# Mutating a nanobody against Bacteroides Cas2

The target is the CRISPR-associated endonuclease Cas2 from Bacteroides, a member of a family that helps bacteria acquire new CRISPR spacers.

Target sequence: MYILITYDVDTTSKEGVRRLRCVAKACMDYGQRVQNSVFECKVTEAQYCLLKERIKSLIDMSLDSIRFYVLSKNENNRVEVVGVETAYKINDALII

The site lies mostly on β-strands and their adjoining loops, and mixes hydrophobic, polar and charged side chains. The binder is a 122-residue nanobody that reaches it with all three CDRs.

Starting nanobody: QVQLQESGGGLVQPGGSLTLSCAASGYTNQVISQGWFRQAPGKENEGVAAIEVVIGAPTYADSVKGRFTISRDNAKDTVYLRMNSLKPEDTAIYYCASRELDLDVGFEYQYWGQGTQVTVSS

Computed backbone of the complex, before any changes:
């Protein structure tokens, strides 16, 4: 699976900078950093589930937002959101 | 087959501006990244700017931040590099590059244009 990850975190605080560093380290086990808070990963379904649980434990669920753009060659591109606005898992397919 | 065609290079005075364009065709998969690289005489190829296509996120080399802007026209499948406040050290051949979604290879750019010369000289 190919995953693009965007992490919305306030880095004006020391805690936010630390959380970003920890999330970046987790993502770079499976890929690379595209921007300061944007990552790309190649994972199996099992690795994706483990990565999501690891990221949930690293972020502040009440302050932070993270988006997982799941891309495939055939269809069924999807966006999964963790943190702020987690109810946002409707028909947000990537059309392209 | 994927083809990339650069245009917009030329001779310009220090402090001047140029806009490079790269027309692309022949993608069969989701385009993930498009970017610009440059190679000055006697120097190694270096990244200048790239755009992550899915979310439209740009990245710039430190040497060009605030002077160069990368953008993309999805309808024309074209990527642009607007270069302002040009300096003699920006003189190089500029190459367009792109990467499609490919689960079997790494994160390297797969497709490259032939390059366009940019010369900044008085």
């Amino acid at each position: 699976m190919y995953i693009l990850i965007t992490y919305d975190v306030d880095t004006t605080s020391k805690e936010g900078v630390r959380r970003l560093r920890c999330v970046a380290k987790a993502c770079m086990d499976y890929g690379q950093r595209v921007q300061n808070s944007v990552f790309e990963c190649k994972v199996t379904e099992a690795q994706y589930c483990l990565l999501k649980e690891r990221i949930k434990s690293l972020i502040d669920m009440s302050l932070d937002s993270i988006r997982f753009y799941v891309l495939s060659k055939n269809e069924n591109n999807r966006v999964e959101v963790v943190g702020v606005e987690t109810a946002y898992k409707i028909n947000d397919a990537l059309i392209i | 087959q994927v083809q990339l065609q650069e245009s917009g290079g030329g001779l310009v005075q220090p402090g001047g501006s140029l806009t490079l364009s790269c027309a692309a065709s022949g993608y069969t998969n989701q385009v993930i990244s498009q970017g610009w690289f440059r190679q000055a005489p006697g120097k190694e190829n270096e990244g200048v700017a790239a755009i992550e296509v899915v979310i439209g996120a740009p990245t710039y080399a430190d040497s060009v931040k605030g002077r160069f802007t990368i953008s993309r026209d999805n309808a024309k499948d074209t990527v642009y590099l607007r270069m302002n406040s040009l300096k003699p050290e920006d003189t190089a051949i500029y190459y367009c590059a792109s990467r499609e979604l490919d689960l079997d290879v790494g994160f390297e750019y797969q497709y490259w244009g032939q390059g366009t010369q940019v010369t900044v000289s008085s």

Numbering runs sequentially along each chain, not by an antibody scheme. Every structure and outcome here is a computed prediction, untested at the bench. Each variant is built on and compared with the current lead, initially the starting nanobody.

## 1. Leu101→Glu and Leu103→Ile

In the binder's CDR3, Leu101 rests against target Tyr2, Leu71, Ser72 and Lys73, and Leu103 also touches Tyr2. With Leu101→Glu and Leu103→Ile, predicted recognition deteriorates sharply. No reliable pose emerges. A carboxylate may suit Leu101's partly hydrophobic surroundings poorly, but either mutation could be responsible.

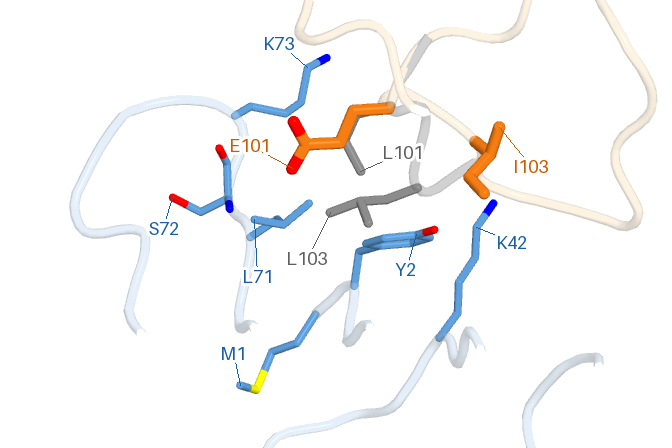
Leu101→Glu and Leu103→Ile overlaid on the earlier pose near Tyr2, Leu71 and Lys73, with old side chains gray, new ones orange and target residues blue. The close-ups each come from a single predicted structure, whose polar contacts are dashed; the description keeps to bonds found in a majority of the models.

## 2. Asp104→Lys

Asp104→Lys reverses the charge of a CDR3 residue with no persistent target contact. This binder is predicted to bind far more weakly than the lead and cannot be placed with confidence. Direct contacts offer no explanation; perhaps loop shape suffers, or positive charge is unwelcome on a loop facing target Lys42 and Lys73.

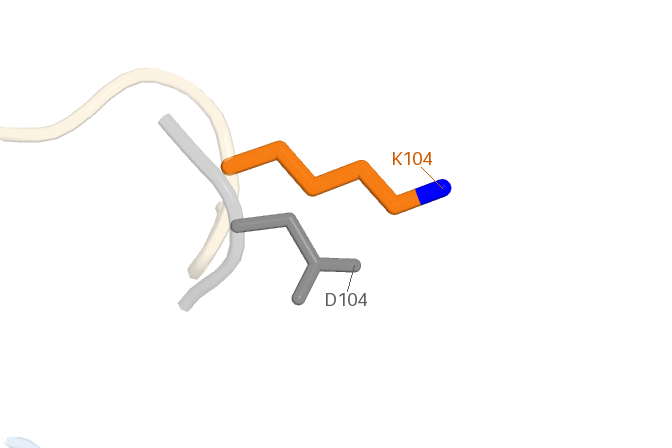
Asp104→Lys overlaid on the earlier pose, with no target residue near enough to draw.

## 3. Ile55→Leu

Ile55 in CDR2 nestles against target Leu4, Thr6, Val38 and Tyr69. Introducing Ile55→Leu greatly decreases predicted affinity, leaving the binding mode unresolved. The two residues are isomers, so shape probably matters here, with isoleucine's β-branch fitting where leucine's more distal branch does not.

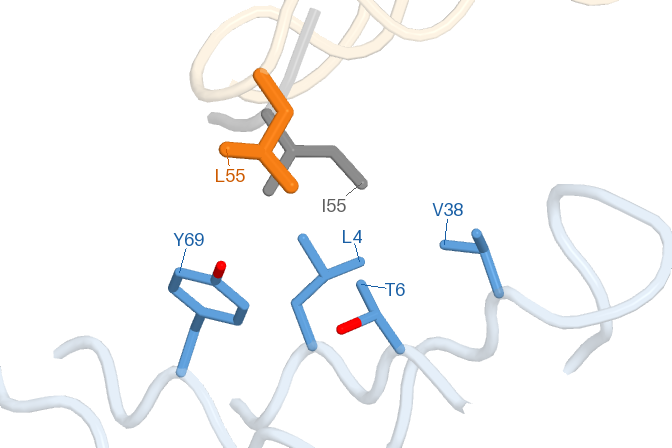
Ile55→Leu overlaid on the earlier pose beside Leu4, Thr6, Val38 and Tyr69.

## 4. Pro58→Leu

Pro58 in CDR2 hydrogen-bonds through its backbone to target Gln35. Versus the lead, Pro58→Leu is predicted to be about as good a binder. Leucine keeps the bond, suggesting that the proline ring is dispensable. The mutation is not retained.

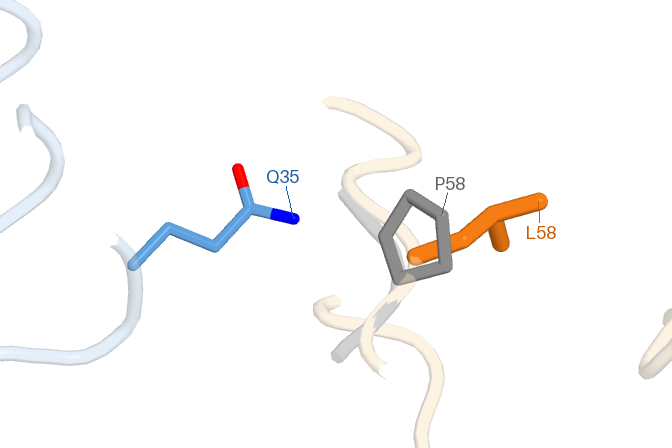
Pro58→Leu next to Gln35.

## 5. Leu103→Ala and Gly106→Ser

Leu103→Ala trims a CDR3 side chain touching target Tyr2, while Gly106→Ser alters a residue whose backbone bonds to target Lys42. Together they make modelled recognition much worse, with no dependable pose. Serine might disfavor a backbone conformation open to glycine, though the two effects cannot be separated.

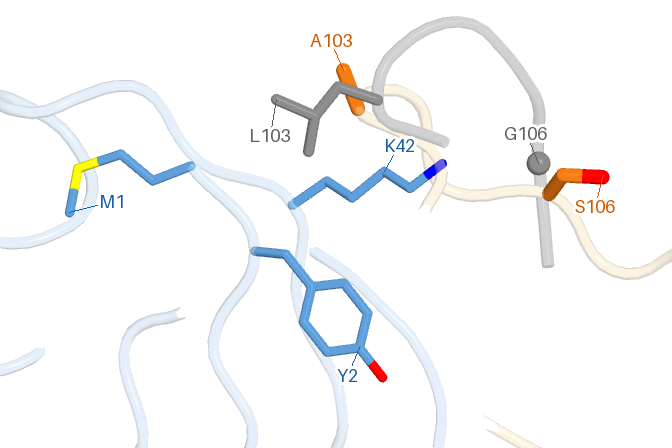
Leu103→Ala and Gly106→Ser overlaid on the earlier pose near Tyr2 and Lys42.

## 6. Leu103→Glu

Leu103→Glu puts an acid in place of the leucine touching target Tyr2. This binder is predicted to bind more strongly and becomes the current lead.

Glu103 makes a backbone hydrogen bond to target Lys42, while binder Asp102 and Val105 lose theirs. Asp102's backbone bonds to target Tyr2 instead, binder Ile32 leaves Tyr2, and binder Gln30 reaches target Lys73. Negative charge plausibly suits the nearby lysines, although no new salt bridge appears.

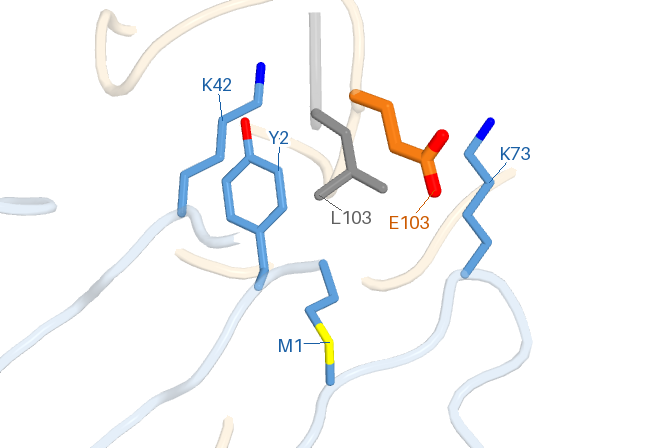
Leu103→Glu with Tyr2, Lys42 and Lys73.

## 7. Pro58→Thr

Pro58→Thr changes the CDR2 residue whose backbone bonds to target Gln35. Predicted affinity falls steeply, and no convincing complex forms. Since leucine was tolerated in the earlier lead, losing proline is an unlikely explanation by itself. Threonine's β-branch or hydroxyl may disturb the local backbone.

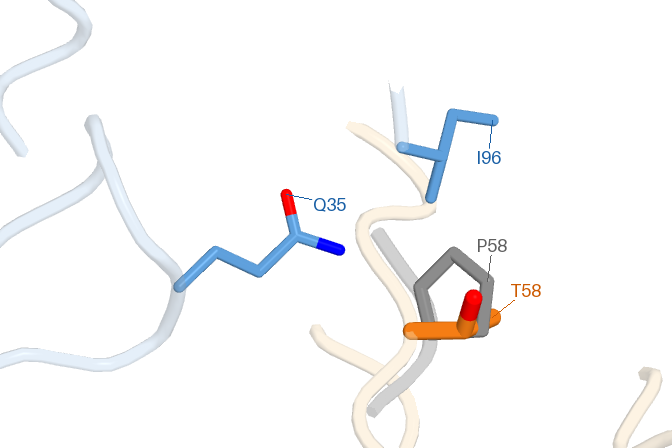
Pro58→Thr overlaid on the earlier pose near Gln35 and Ile96.

## 8. Ala57→Ile and Phe107→Leu

Ala57 in CDR2 touches target Gln35, and Phe107 in CDR3 lies against target Tyr2, Gly31, Gln32, Glu40 and Cys41. The Ala57→Ile, Phe107→Leu variant is probably a much weaker binder, and its placement is uncertain. Leucine may not fill the ring's broad footprint, but the larger side chain at 57 could also contribute.

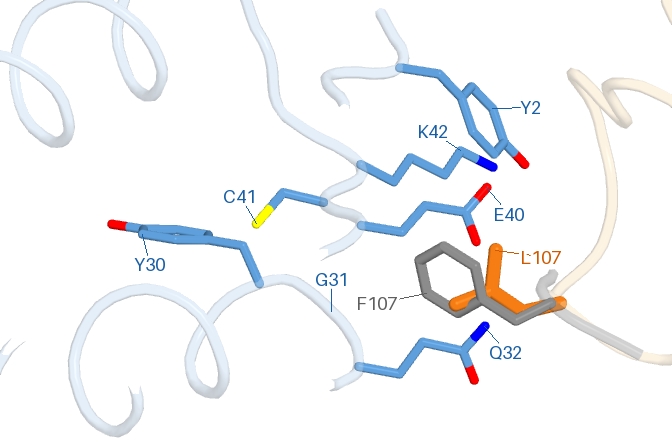
Phe107→Leu overlaid on the earlier pose among Tyr2, Gln32, Glu40 and Lys42.

## 9. Glu52→Trp and Ala57→Val

In CDR2, Glu52 sits against target Leu4 and Val34, and Ala57 against Gln35. With Glu52→Trp and Ala57→Val, predicted recognition improves, and both mutations enter the lead.

Trp52 retains Leu4 and Val34 and adds packing and a hydrogen bond with target Glu40; Val57 stays on Gln35. Elsewhere, binder Ile32 regains Tyr2, Asp102 bonds to Lys42 again and Thr59 leans on Val34, while Gln30, Val54 and Ile55 lose Lys73, Leu4 and Val38, respectively. An indole seems better suited than a carboxylate to a hydrophobic patch beside an acid, but neither mutation is tested alone.

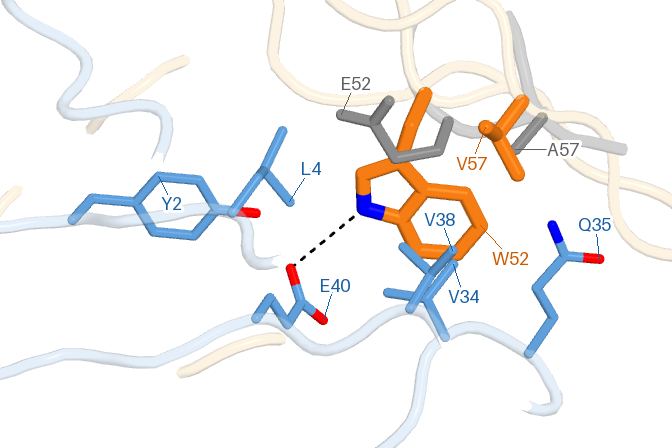
Glu52→Trp and Ala57→Val with Leu4, Val34, Gln35 and Glu40.

## 10. Ile55→Thr and Leu101→Asn

Binder Ile55 now contacts target Leu4 and Tyr69, and Leu101 still meets Tyr2, Leu71, Ser72 and Lys73. Carrying Ile55→Thr and Leu101→Asn, the binder is predicted to bind far more weakly, without a settled pose. Both mutations make nonpolar contacts polar, and either could account for the loss.

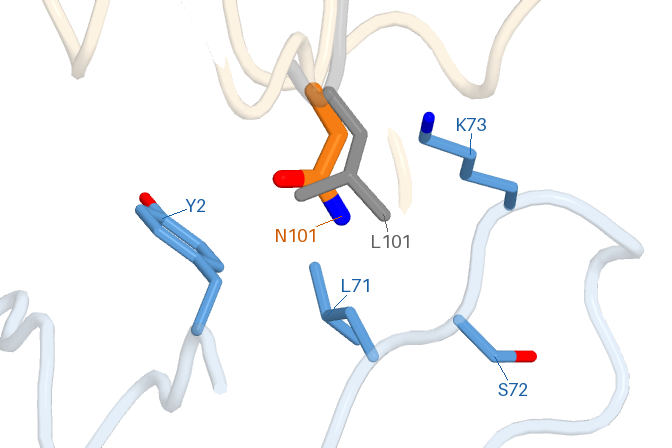
Leu101→Asn overlaid on the earlier pose beside Tyr2, Leu71, Ser72 and Lys73.

## 11. Val54→Pro and Phe107→Tyr

Val54 in CDR2 touches target Leu71, while Phe107 spans target Tyr2, Gly31, Gln32 and Glu40 through Lys42. Introducing Val54→Pro and Phe107→Tyr decreases predicted affinity.

Pro54 touches Leu4 as well as Leu71. Tyr107 hydrogen-bonds to the backbone of target Tyr30 but gives up Tyr2, Gly31 and Cys41. Binder Gln30 regains Lys73, but the Trp52–Glu40 and Asp102–Lys42 bonds and the Val57–Gln35 contact disappear. The hydroxyl may shift the ring, or proline may reshape CDR2.

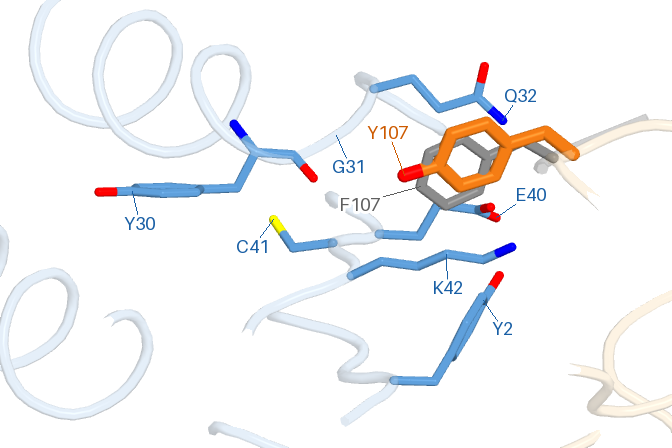
Phe107→Tyr with Tyr2, Tyr30, Gln32, Glu40 and Lys42.

## 12. Phe107→Pro

Phe107→Pro replaces the ring lying between target Tyr2, Gln32 and Lys42. The variant is probably a far weaker binder, with no trustworthy pose. Proline both removes aromatic surface and constrains the backbone, and either could undermine CDR3's fit.

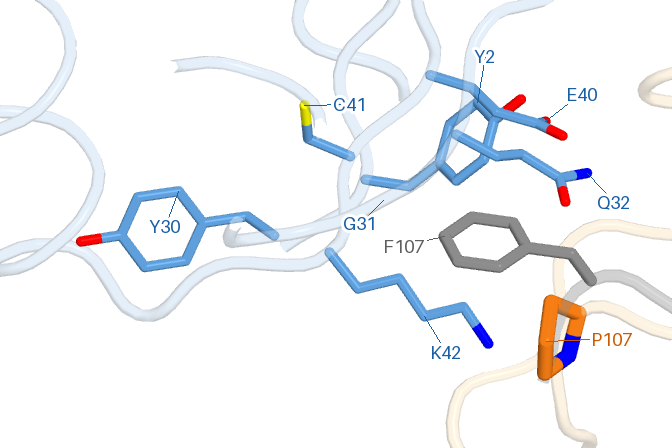
Phe107→Pro overlaid on the earlier pose among Tyr2, Gln32, Glu40 and Lys42.

## 13. Asn29→Gly

Asn29 in CDR1 leans on target Lys73 in the current lead. With Asn29→Gly, predicted recognition continues essentially unaltered. Glycine only grazes Lys73 and Glu75, and binder Gly106 loses its backbone bond to target Lys42. The asparagine appears to contribute little, but stays in the lead.

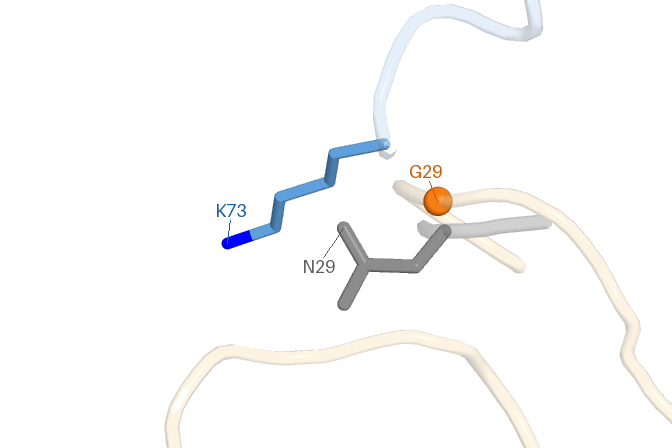
Asn29→Gly next to Lys73.

## 14. Phe107→Gly

Phe107→Gly removes the whole side chain that contacts target Tyr2, Gly31, Gln32 and Glu40 through Lys42. This binder is predicted to bind much more weakly and finds no well-defined position. Both flexible glycine and rigid proline fare badly, pointing to the missing ring as the likely cause.

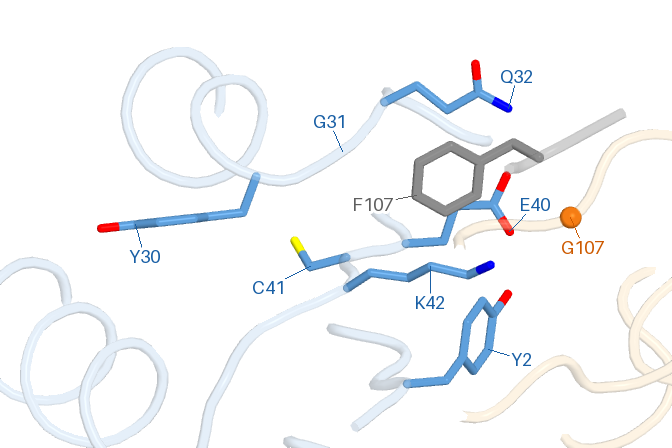
Phe107→Gly overlaid on the earlier pose among Tyr2, Gln32, Glu40 and Lys42.

## 15. Pro58→Arg

In the current lead, Pro58 only brushes target Gln35. Introducing Pro58→Arg increases predicted affinity, and the mutation is carried forward.

Arg58 restores the backbone hydrogen bond to Gln35. Leucine made that bond in an earlier background without benefit, and arginine shows no salt bridge, so contacts explain the gain only partly. Both lack threonine's β-branch, which may matter for backbone geometry.

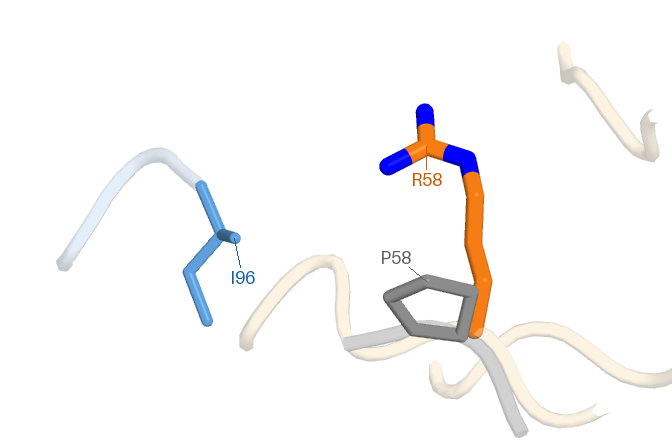
Pro58→Arg with target Ile96.

## 16. Arg99→Leu

Arg99 in CDR3 forms a salt bridge with target Glu40. Versus the lead, Arg99→Leu is probably a much weaker binder, and its pose is unreliable. Leucine cannot pair with the carboxylate, which may be left partly buried without a countercharge.

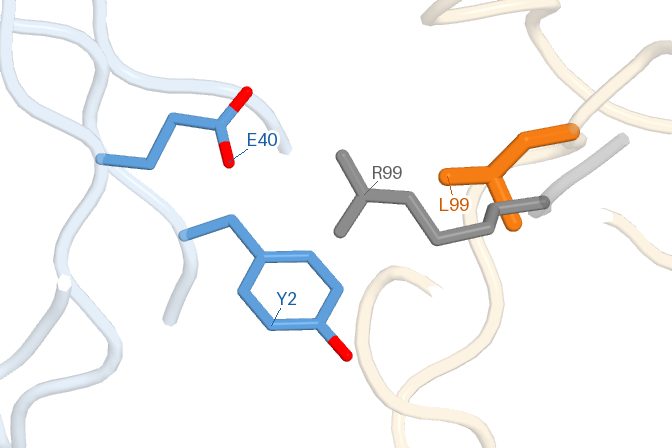
Arg99→Leu near Tyr2 and Glu40.

## 17. Ile32→Phe and Arg99→Tyr

Ile32 in CDR1 touches target Tyr2, and Arg99 pairs with target Glu40. With Ile32→Phe and Arg99→Tyr, modelled recognition deteriorates severely, leaving no credible pose. Losing the salt bridge could suffice, given the leucine result, so the effect of Phe32 remains unknown.

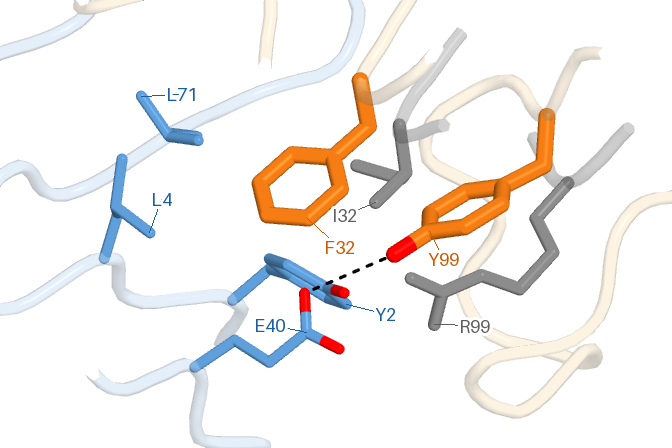
Ile32→Phe and Arg99→Tyr with Tyr2, Leu4, Glu40 and Leu71.

## 18. Gly56→Ser

Gly56 in CDR2 has no lasting target contact. The Gly56→Ser binder is predicted to bind about as strongly as the lead. Serine skims target Ile95, while binder Trp52 loses its hydrogen bond to Glu40 and Thr59 its contact with Gln35. There seems to be room for a small side chain, but glycine stays.

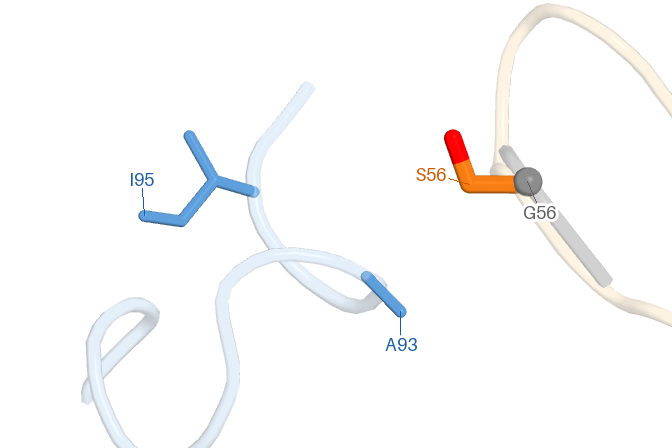
Gly56→Ser near Ala93 and Ile95.

## What this target wants from a binder

The best design is variant 15, carrying Glu52→Trp, Ala57→Val, Pro58→Arg and Leu103→Glu. It is predicted to bind far better than the starting nanobody, with moderate confidence in the modelled interface.

Final nanobody: QVQLQESGGGLVQPGGSLTLSCAASGYTNQVISQGWFRQAPGKENEGVAAIWVVIGVRTYADSVKGRFTISRDNAKDTVYLRMNSLKPEDTAIYYCASRELDEDVGFEYQYWGQGTQVTVSS

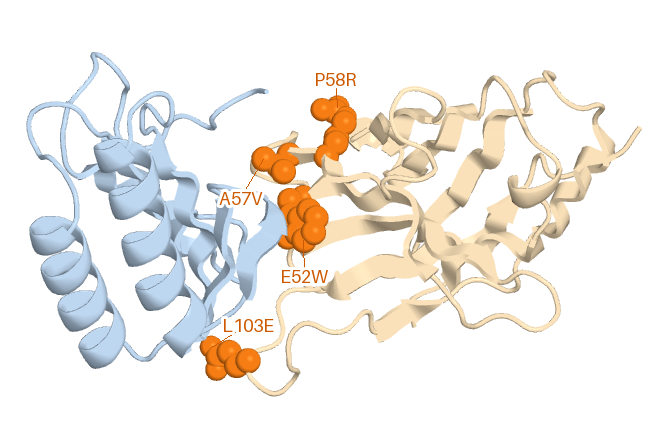
The final complex, with the target pale blue, the binder pale orange and side chains that differ from the start as orange spheres.

In CDR3, the predictions favor phenylalanine at 107 against target Tyr2, Gln32 and their neighbors, and arginine at 99 to pair with Glu40. They also favor acids at 103 and 104, on a loop whose backbone bonds to target Lys42. Leucine at 101 looks worth keeping, though it was only changed alongside other residues.

In CDR2, they favor isoleucine at 55 against target Leu4 and Tyr69, and arginine at 58 with its backbone bonded to Gln35. Tryptophan at 52, covering Leu4 and Val34 and bonding to Glu40, is supported as a pair with valine at 57.

Binder positions 29 and 56 tolerate the small changes tried. The predictions argue against removing the ring at 107 or the charge at 99, and against lysine at 104, threonine at 58 and even the conservative leucine at 55.